The starting design was a 72-residue minibinder that laid two helices against the bacterial divalent-cation tolerance protein CutA. All structures and binding effects described here were computed with a model, and none was measured.

Target sequence: MILVATTTPDRATADAIAAALVEQRLAACVQISGPITSVYRWEGAVETGQEWLCTAKTTAERWLEVERLVTELHPYETPELIATPITHASPVYAEWLREQVAESAGRSR

Starting binder: SSRQRLVELLTRFIEAFNDRRRGNEEKIEKMARKLDRFTRRTFGDDVVYRIVVARDEQGRAYIDADIRLVNQ

In silico complex, binder last:
Amino acid sequence: MILVATTTPDRATADAIAAALVEQRLAACVQISGPITSVYRWEGAVETGQEWLCTAKTTAERWLEVERLVTELHPYETPELIATPITHASPVYAEWLREQVAESAGRSR
Amino acid sequence: SSRQRLVELLTRFIEAFNDRRRGNEEKIEKMARKLDRFTRRTFGDDVVYRIVVARDEQGRAYIDADIRLVNQ
């Protein structure tokens, strides 16, 4: 299981990505946090801006499909899109998570 | 339906993108192509849609979109 994080420049983008991921069974759930403050270096300068954070819970088997969906909807050329392993989860939650994303493979292919 | 909700959220996304990028021809054209691929892959035969680059009265590029589910 993996936690996937991406940041968006506006709430409408976060809403569309989150809804698309859950609708297509590519994520079991997505939390939208925001506005958040982002601090980063861009073209030689340190910038500060507002963004929205999507945190999606899914399986490693869904990664390529998640990446494709996010990059298609994301307004940036190189969006923040990373995954971290979920090393521990409660058995009931893990079972529910896998059930939410199990049937999308037949529809996506 | 949840697919209809996704169409509604895509419409709001397109409006927000236009608000941020209207007149930026390169970004408008690129997003229109990405939305075309996304819509076709996501909905397949269940959608009739038009996603095109249009121009306003000042000649500024924007995405003109109409997305409809055929089984609604």

On the binder's first helix, Leu6, Leu9 and Phe13 lay along the target helix that runs through Thr13, Ala16 and Ala20, while Phe17 rested on target Pro75. From the second helix, Phe38 reached between target Ala20 and Leu73, with Met31 and Lys34 farther along the interface. Polar contacts lined the edges, including salt bridges to target Asp10, Glu72 and Glu77. Each variant was made from the current lead, initially this design, and compared with it.

## Variant 1: F13K, R41Q

Binder Phe13 packed against target Thr13 and Ala16, while Arg41 formed a salt bridge with target Glu72 and lay against the like-charged Arg68. The variant scored far below the lead, and no reliable pose emerged. Placing a charge in a nonpolar contact and removing a salt bridge could each have contributed.

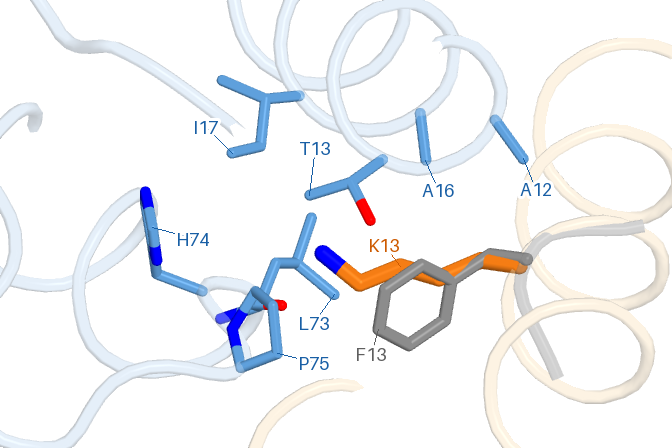
F13K, overlaid on the earlier pose near target Thr13, Ala16 and Leu73, with the old side chain gray, the new one orange and target residues blue. Each close-up shows one of several predicted models, with close polar atoms joined by dashes; only those that persist from model to model count as bonds in the text.

## Variant 2: F13Y, F38I

Both phenylalanines were replaced, including Phe38, which touched target Ala20, Leu69, Glu72 and Leu73. Together the mutations were expected to hurt greatly. The model could not place the binder with confidence, perhaps because of tyrosine's added hydroxyl, isoleucine's shorter, branched shape, or both.

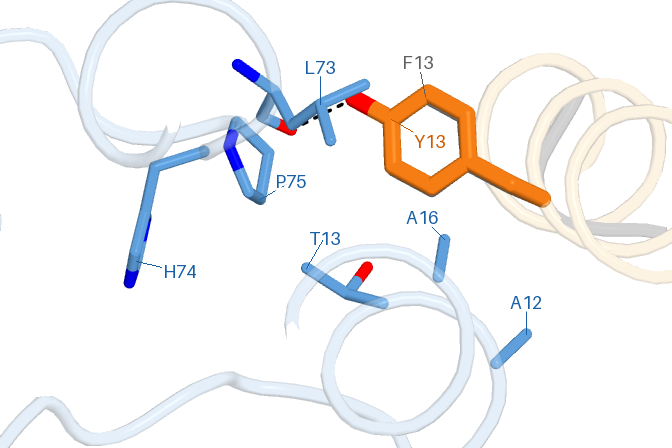
F13Y beside target Thr13, Ala16 and Leu73.

## Variant 3: M31A

Binder Met31 rested on target Pro75. With alanine there, the design scored far below the lead and had no dependable pose. A methyl group probably could not fill the space that methionine occupied against the proline ring.

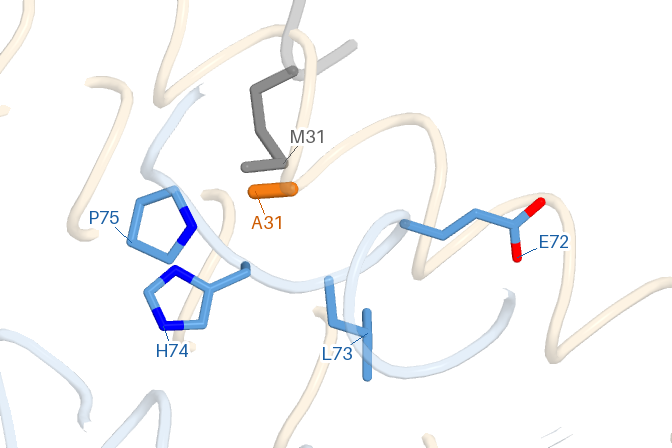
M31A, overlaid on the earlier pose near target Leu73, His74 and Pro75.

## Variant 4: R3Q, T39I

Binder Arg3 only grazed target Glu23, and Thr39 had no lasting target contact. The variant scored level with the lead and was not kept. Gln3 likewise grazed Glu23 and Ile39 found no partner, leaving the interface much as it was.

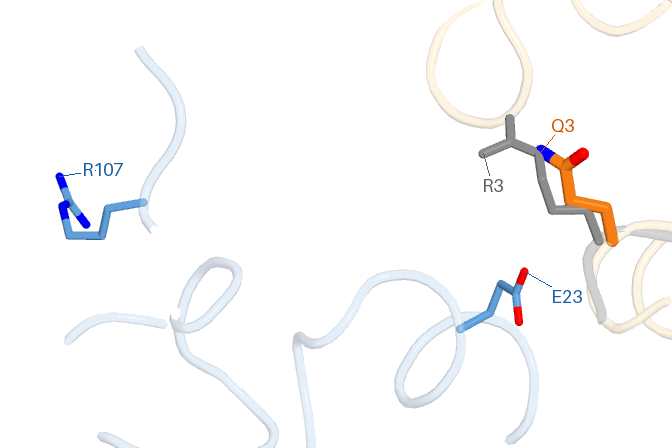
R3Q near target Glu23 and Arg107.

## Variant 5: R20K, R37N

Binder Arg20 formed a salt bridge with target Asp10, whereas Arg37 merely brushed target Glu72. Little change in binding was predicted, and the lead stood. Lys20 lost the bridge and only skimmed target Pro9, while Asn37 still brushed Glu72. The Asp10 bridge thus appeared dispensable in this setting.

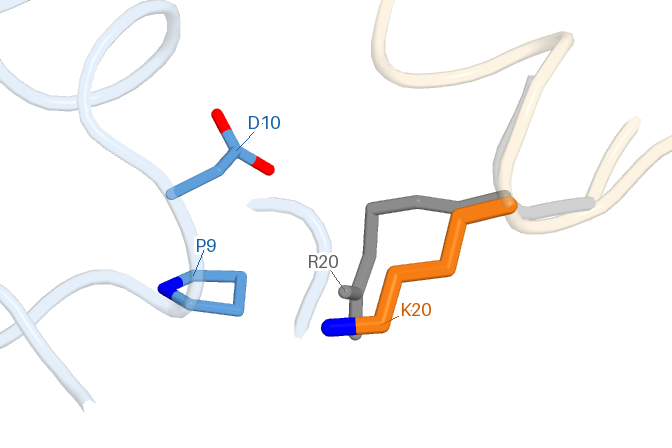
R20K near target Pro9 and Asp10.

## Variant 6: F13K

Lysine again replaced the ring that lay on target Thr13 and Ala16, this time alone. It scored far below the lead, with no credible pose. This mutation was therefore sufficient for a loss like that of variant 1, probably because burying a charged amine strips away its water without supplying a partner.

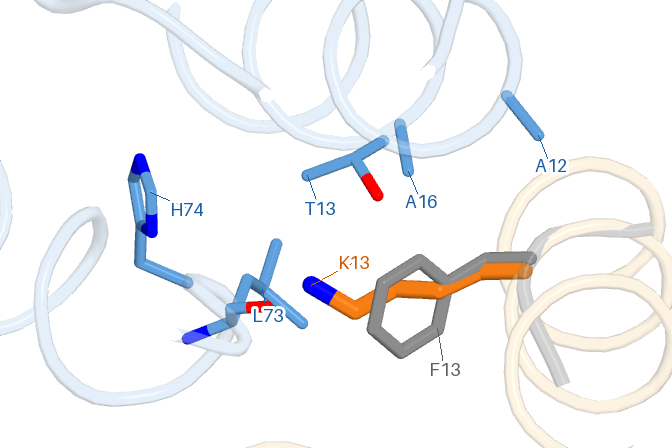
F13K, overlaid on the earlier pose among target Ala12, Thr13, Ala16 and Leu73.

## Variant 7: K30R, V47A

Binder Lys30 lay against target Glu77 and formed a salt bridge with it; Val47, on a strand, made no steady target contact. The variant scored above the lead and replaced it, carrying both mutations forward.

Arg30 kept the same contacts. Binder Met31 now packed on target Leu73, although binder Glu26 came close to the like-charged Glu77. Arginine's broad guanidinium group may have suited the carboxylate better, but its effect was not separated from that of V47A.

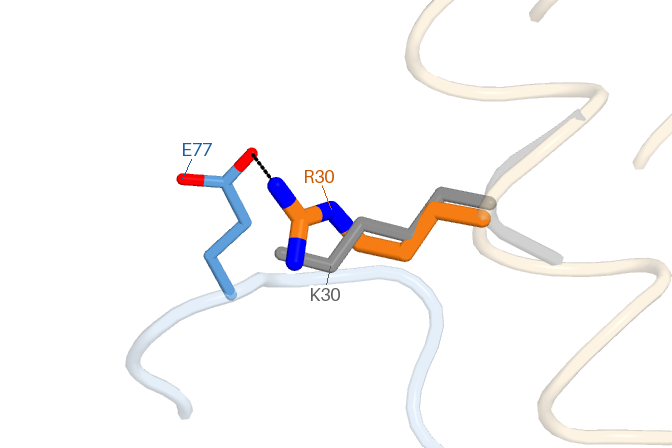
K30R beside target Glu77.

## Variant 8: A16L, F38Y

Binder Ala16 lightly touched target Asp10 and Ala12, and Phe38 occupied the patch around target Leu69 and Leu73. A large penalty to binding was expected from the pair. No trustworthy pose remained. Both mutations added bulk, so crowding was plausible, as was a cost for burying the tyrosine hydroxyl.

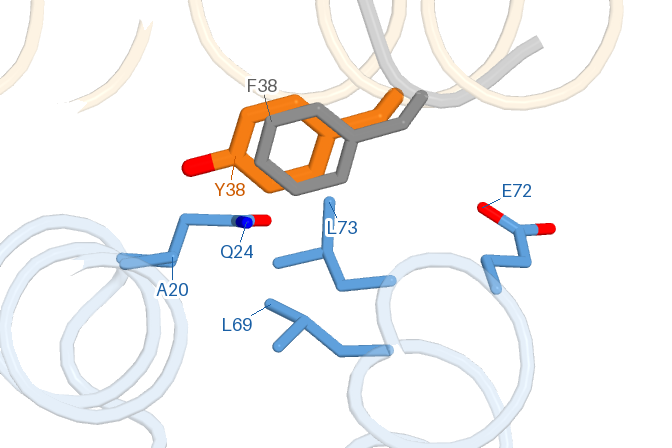
F38Y among target Ala20, Gln24, Leu69, Glu72 and Leu73.

## Variant 9: M31E, K34E

Binder Met31 touched target Leu73. Lys34 lay on target Glu72 and hydrogen-bonded to the backbone of target Thr71 and His74. The double glutamate variant scored far below the lead, and its placement was uncertain. Glutamate cannot ordinarily donate hydrogen bonds to backbone carbonyls, and the new negative charges probably suited neither the leucine nor the acidic surface nearby.

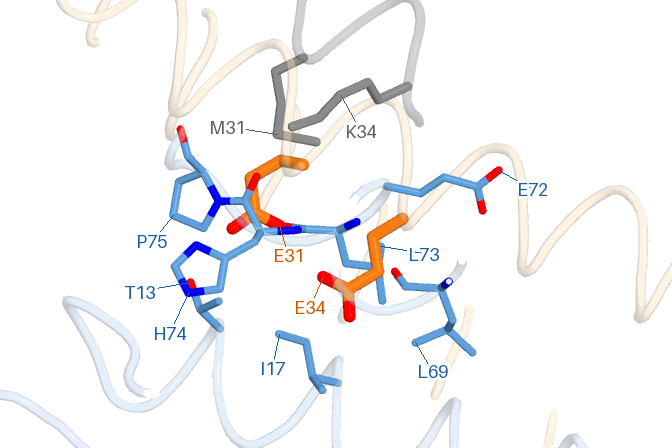
K34E and M31E, overlaid on the earlier pose near target Glu72, Leu73, His74 and Pro75.

## Variant 10: K34Y, R41Q

These mutations replaced binder Lys34, with its bonds to the target backbone, and Arg41, with its bridge to target Glu72. They were expected to hurt substantially.

Tyr34 packed on target Glu72 and Leu73 without the hydrogen bonds, and Gln41 lost steady contact. The binder shifted, gaining contacts such as Phe38 with target Gln24 but losing those of Ser2 with target Glu23 and Leu6 with target Ala20. The added packing apparently could not replace the polar anchors.

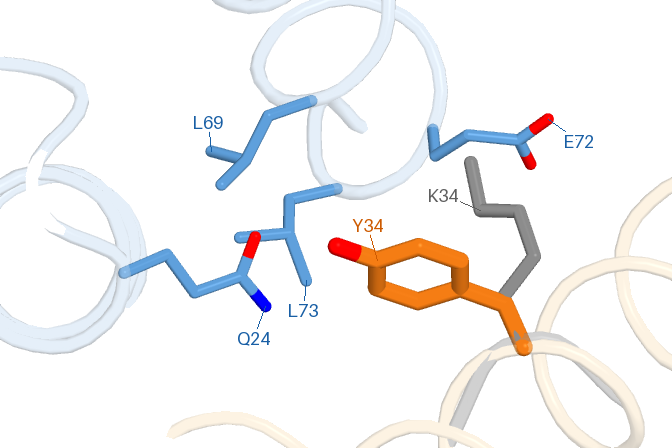
K34Y near target Glu72 and Leu73, with the old binder overlaid on the new pose.

## Variant 11: R3N, L9D

In the current lead, binder Arg3 formed a salt bridge with target Glu23, and Leu9 packed against target Asp15. The resulting design scored far below that lead. Asn3 scarcely reached Glu23, Asp9 touched target Ala19 instead of Asp15, and binder Met31 moved from target Leu73 to Pro75. Repulsion between Asp9 and Asp15 may have compounded the loss of the bridge.

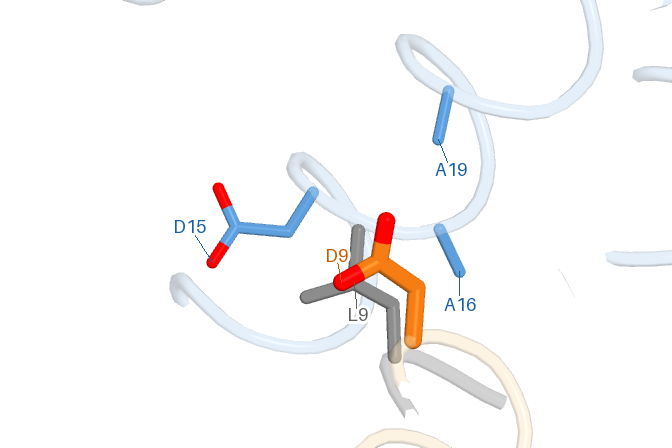
L9D near target Asp15, Ala16 and Ala19.

## Variant 12: R20F, F38D

Binder Arg20 lay on target Pro9 and Pro75 and bridged to Asp10, while Phe38 covered target Leu69 and Leu73. This combination was expected to hurt severely, and it yielded no convincing pose. Since the Asp10 bridge had been lost harmlessly in variant 5, the likelier cause was a small carboxylate facing leucines and Glu72, though Phe20 may also have fitted poorly.

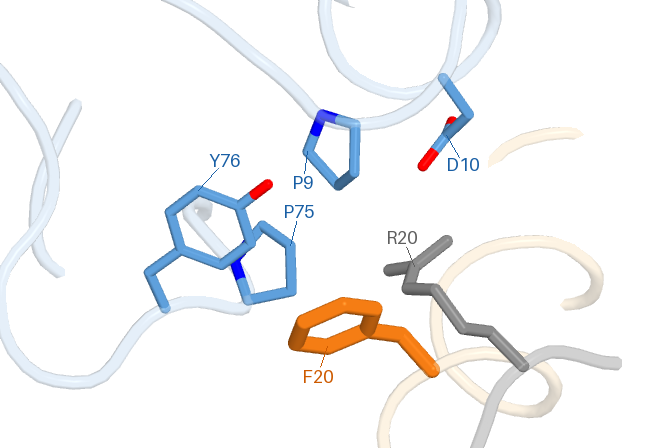
R20F near target Pro9, Asp10, Pro75 and Tyr76.

## Variant 13: S2H, R3K

Both original residues engaged target Glu23, Ser2 through a hydrogen bond and Arg3 through a salt bridge. The variant scored below the lead. His2 and Lys3 made only glancing contact with Glu23, and target Leu73 exchanged binder Met31 for Phe13 as a packing partner. Losing both polar links probably loosened this end of the helix.

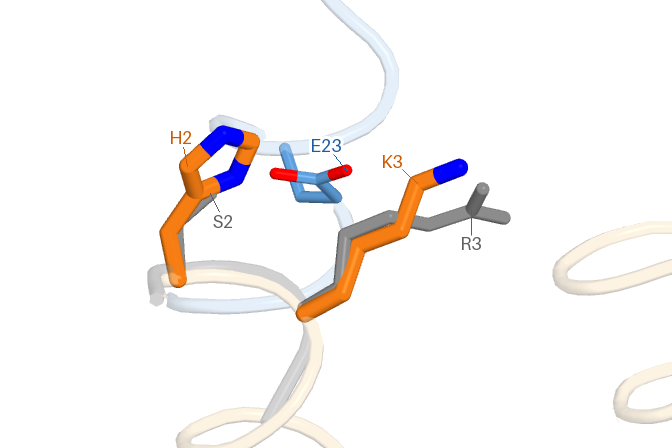
S2H and R3K beside target Glu23.

## Variant 14: T11E, V48D

Neither Thr11 on the binder's first helix nor Val48 on its strand had a steady target contact. The mutations were expected to help, and both passed into the new lead. Glu11 and Asp48 also stayed clear of the target, so the contacts did not explain the gain.

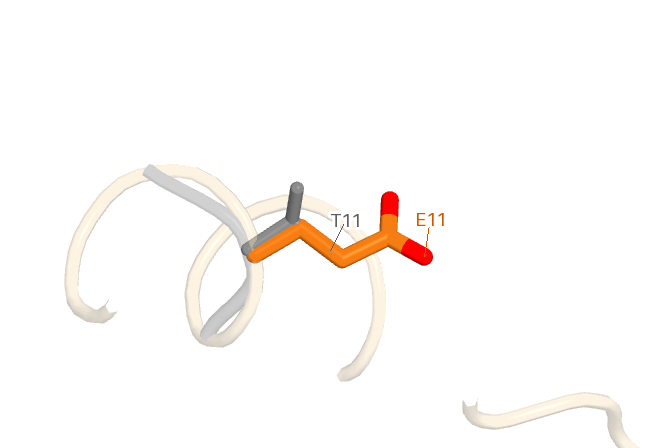
T11E, with no target residue close enough to be drawn.

## Variant 15: R12V, F38M

Binder Arg12 just brushed target Ala12, whereas Phe38 spanned target Ala20, Leu69, Glu72 and Leu73. The variant came in far below the lead.

Val12 still brushed Ala12. Met38 retained Glu72 and Leu73 but lost Ala20 and Leu69. Binder Met31 also left Leu73, while Phe13 gained packing on it and on target Ala16, and Arg3 packed on target Glu23. The likeliest explanation was that a flexible chain covered the patch less fully than a flat ring, although F38M was not tested alone.

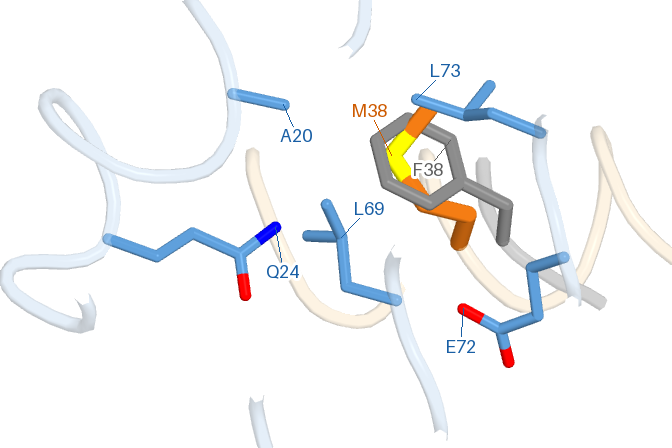
F38M among target Ala20, Leu69, Glu72 and Leu73.

## Variant 16: T39I

Binder Thr39, which had no persistent target contact, was now changed by itself. The score was essentially unmoved, and threonine stayed. Ile39 gained no contact, consistent with variant 4.

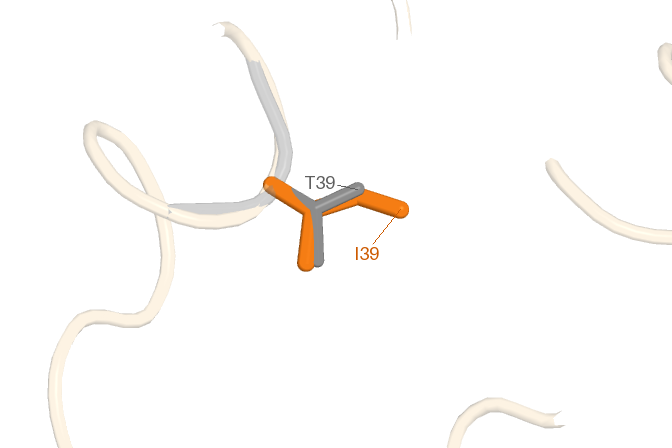
T39I, with no target residue within drawing range.

## Variant 17: F13Y

In the current lead, binder Phe13 packed on target Thr13. Adding a hydroxyl to its ring was expected to hurt considerably. Tyr13 kept that contact and even hydrogen-bonded to the backbone of target Leu73. The bond presumably did not repay the cost of fitting a longer, more polar group into this space.

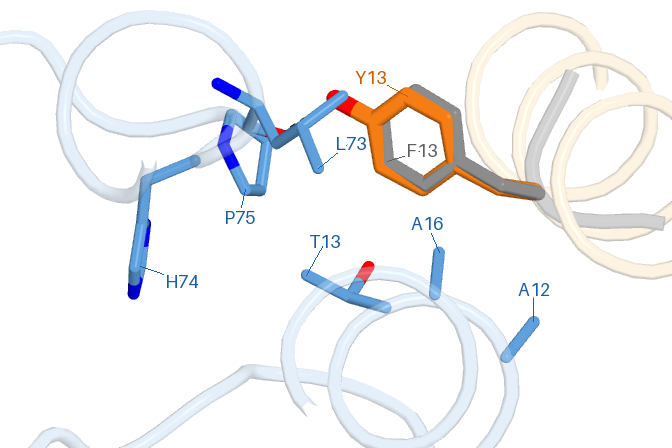
F13Y near target Thr13, Leu73, His74 and Pro75.

## Variant 18: F13L

Leucine replaced the same binder ring, which rested on target Thr13. This variant scored above the lead and took its place.

Leu13 packed on target Thr13, Ala16 and Leu73. Binder Leu9 gained contact with target Ala16, and Met31 with target His74 and Pro75, although Arg3 lost its bridge to target Glu23. A smaller nonpolar side chain probably let the surfaces settle together, a reading that also fitted the poor results with lysine and tyrosine.

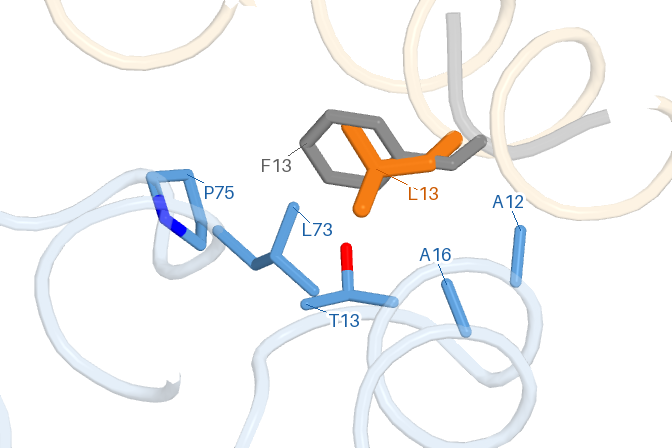
F13L among target Thr13, Ala16, Leu73 and Pro75.

## The resulting design

Variant 18 was the best design overall, combining T11E, F13L, K30R, V47A and V48D. It scored far above the start, with a confidently predicted interface.

Final binder: SSRQRLVELLERLIEAFNDRRRGNEEKIERMARKLDRFTRRTFGDDADYRIVVARDEQGRAYIDADIRLVNQ

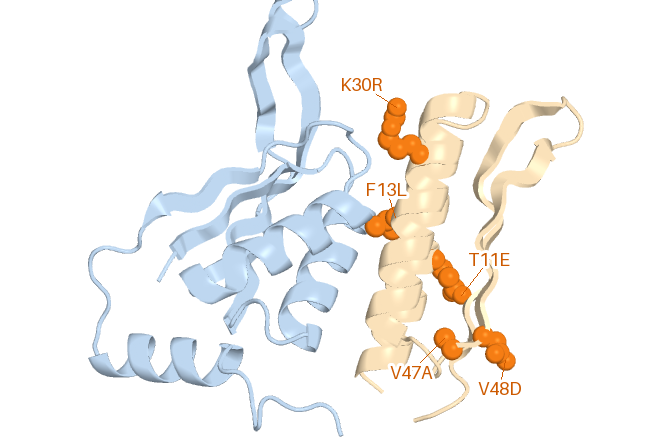
The final complex, with the target pale blue, the binder pale orange and side chains that differ from the start as orange spheres.

The predictions favored a closely fitted nonpolar center. Binder position 13 did best with leucine against target Thr13, Ala16 and Leu73, and poorly with a charge or an added hydroxyl. Position 31 favored methionine's reach toward target Leu73, His74 and Pro75 over alanine. Every variant lacking Phe38 scored far lower, though each carried a second mutation. Binder Leu6 and Leu9 extended the packing along the target helix, and Phe17 covered target Pro75.

At the rim, the predictions favored hydrogen-bond donors and positive charges: binder Lys34 at the backbone of target Thr71 and His74, Arg30 at target Glu77, Arg41 at target Glu72, and Ser2 at target Glu23. That evidence came from paired mutations, and the bridges made by binder Arg3 and Arg20 appeared less essential. Variants with acidic residues at binder positions 9, 31, 34 or 38 all fared poorly, so the predictions argued for keeping negative charge off this contact face while preserving its nonpolar fit.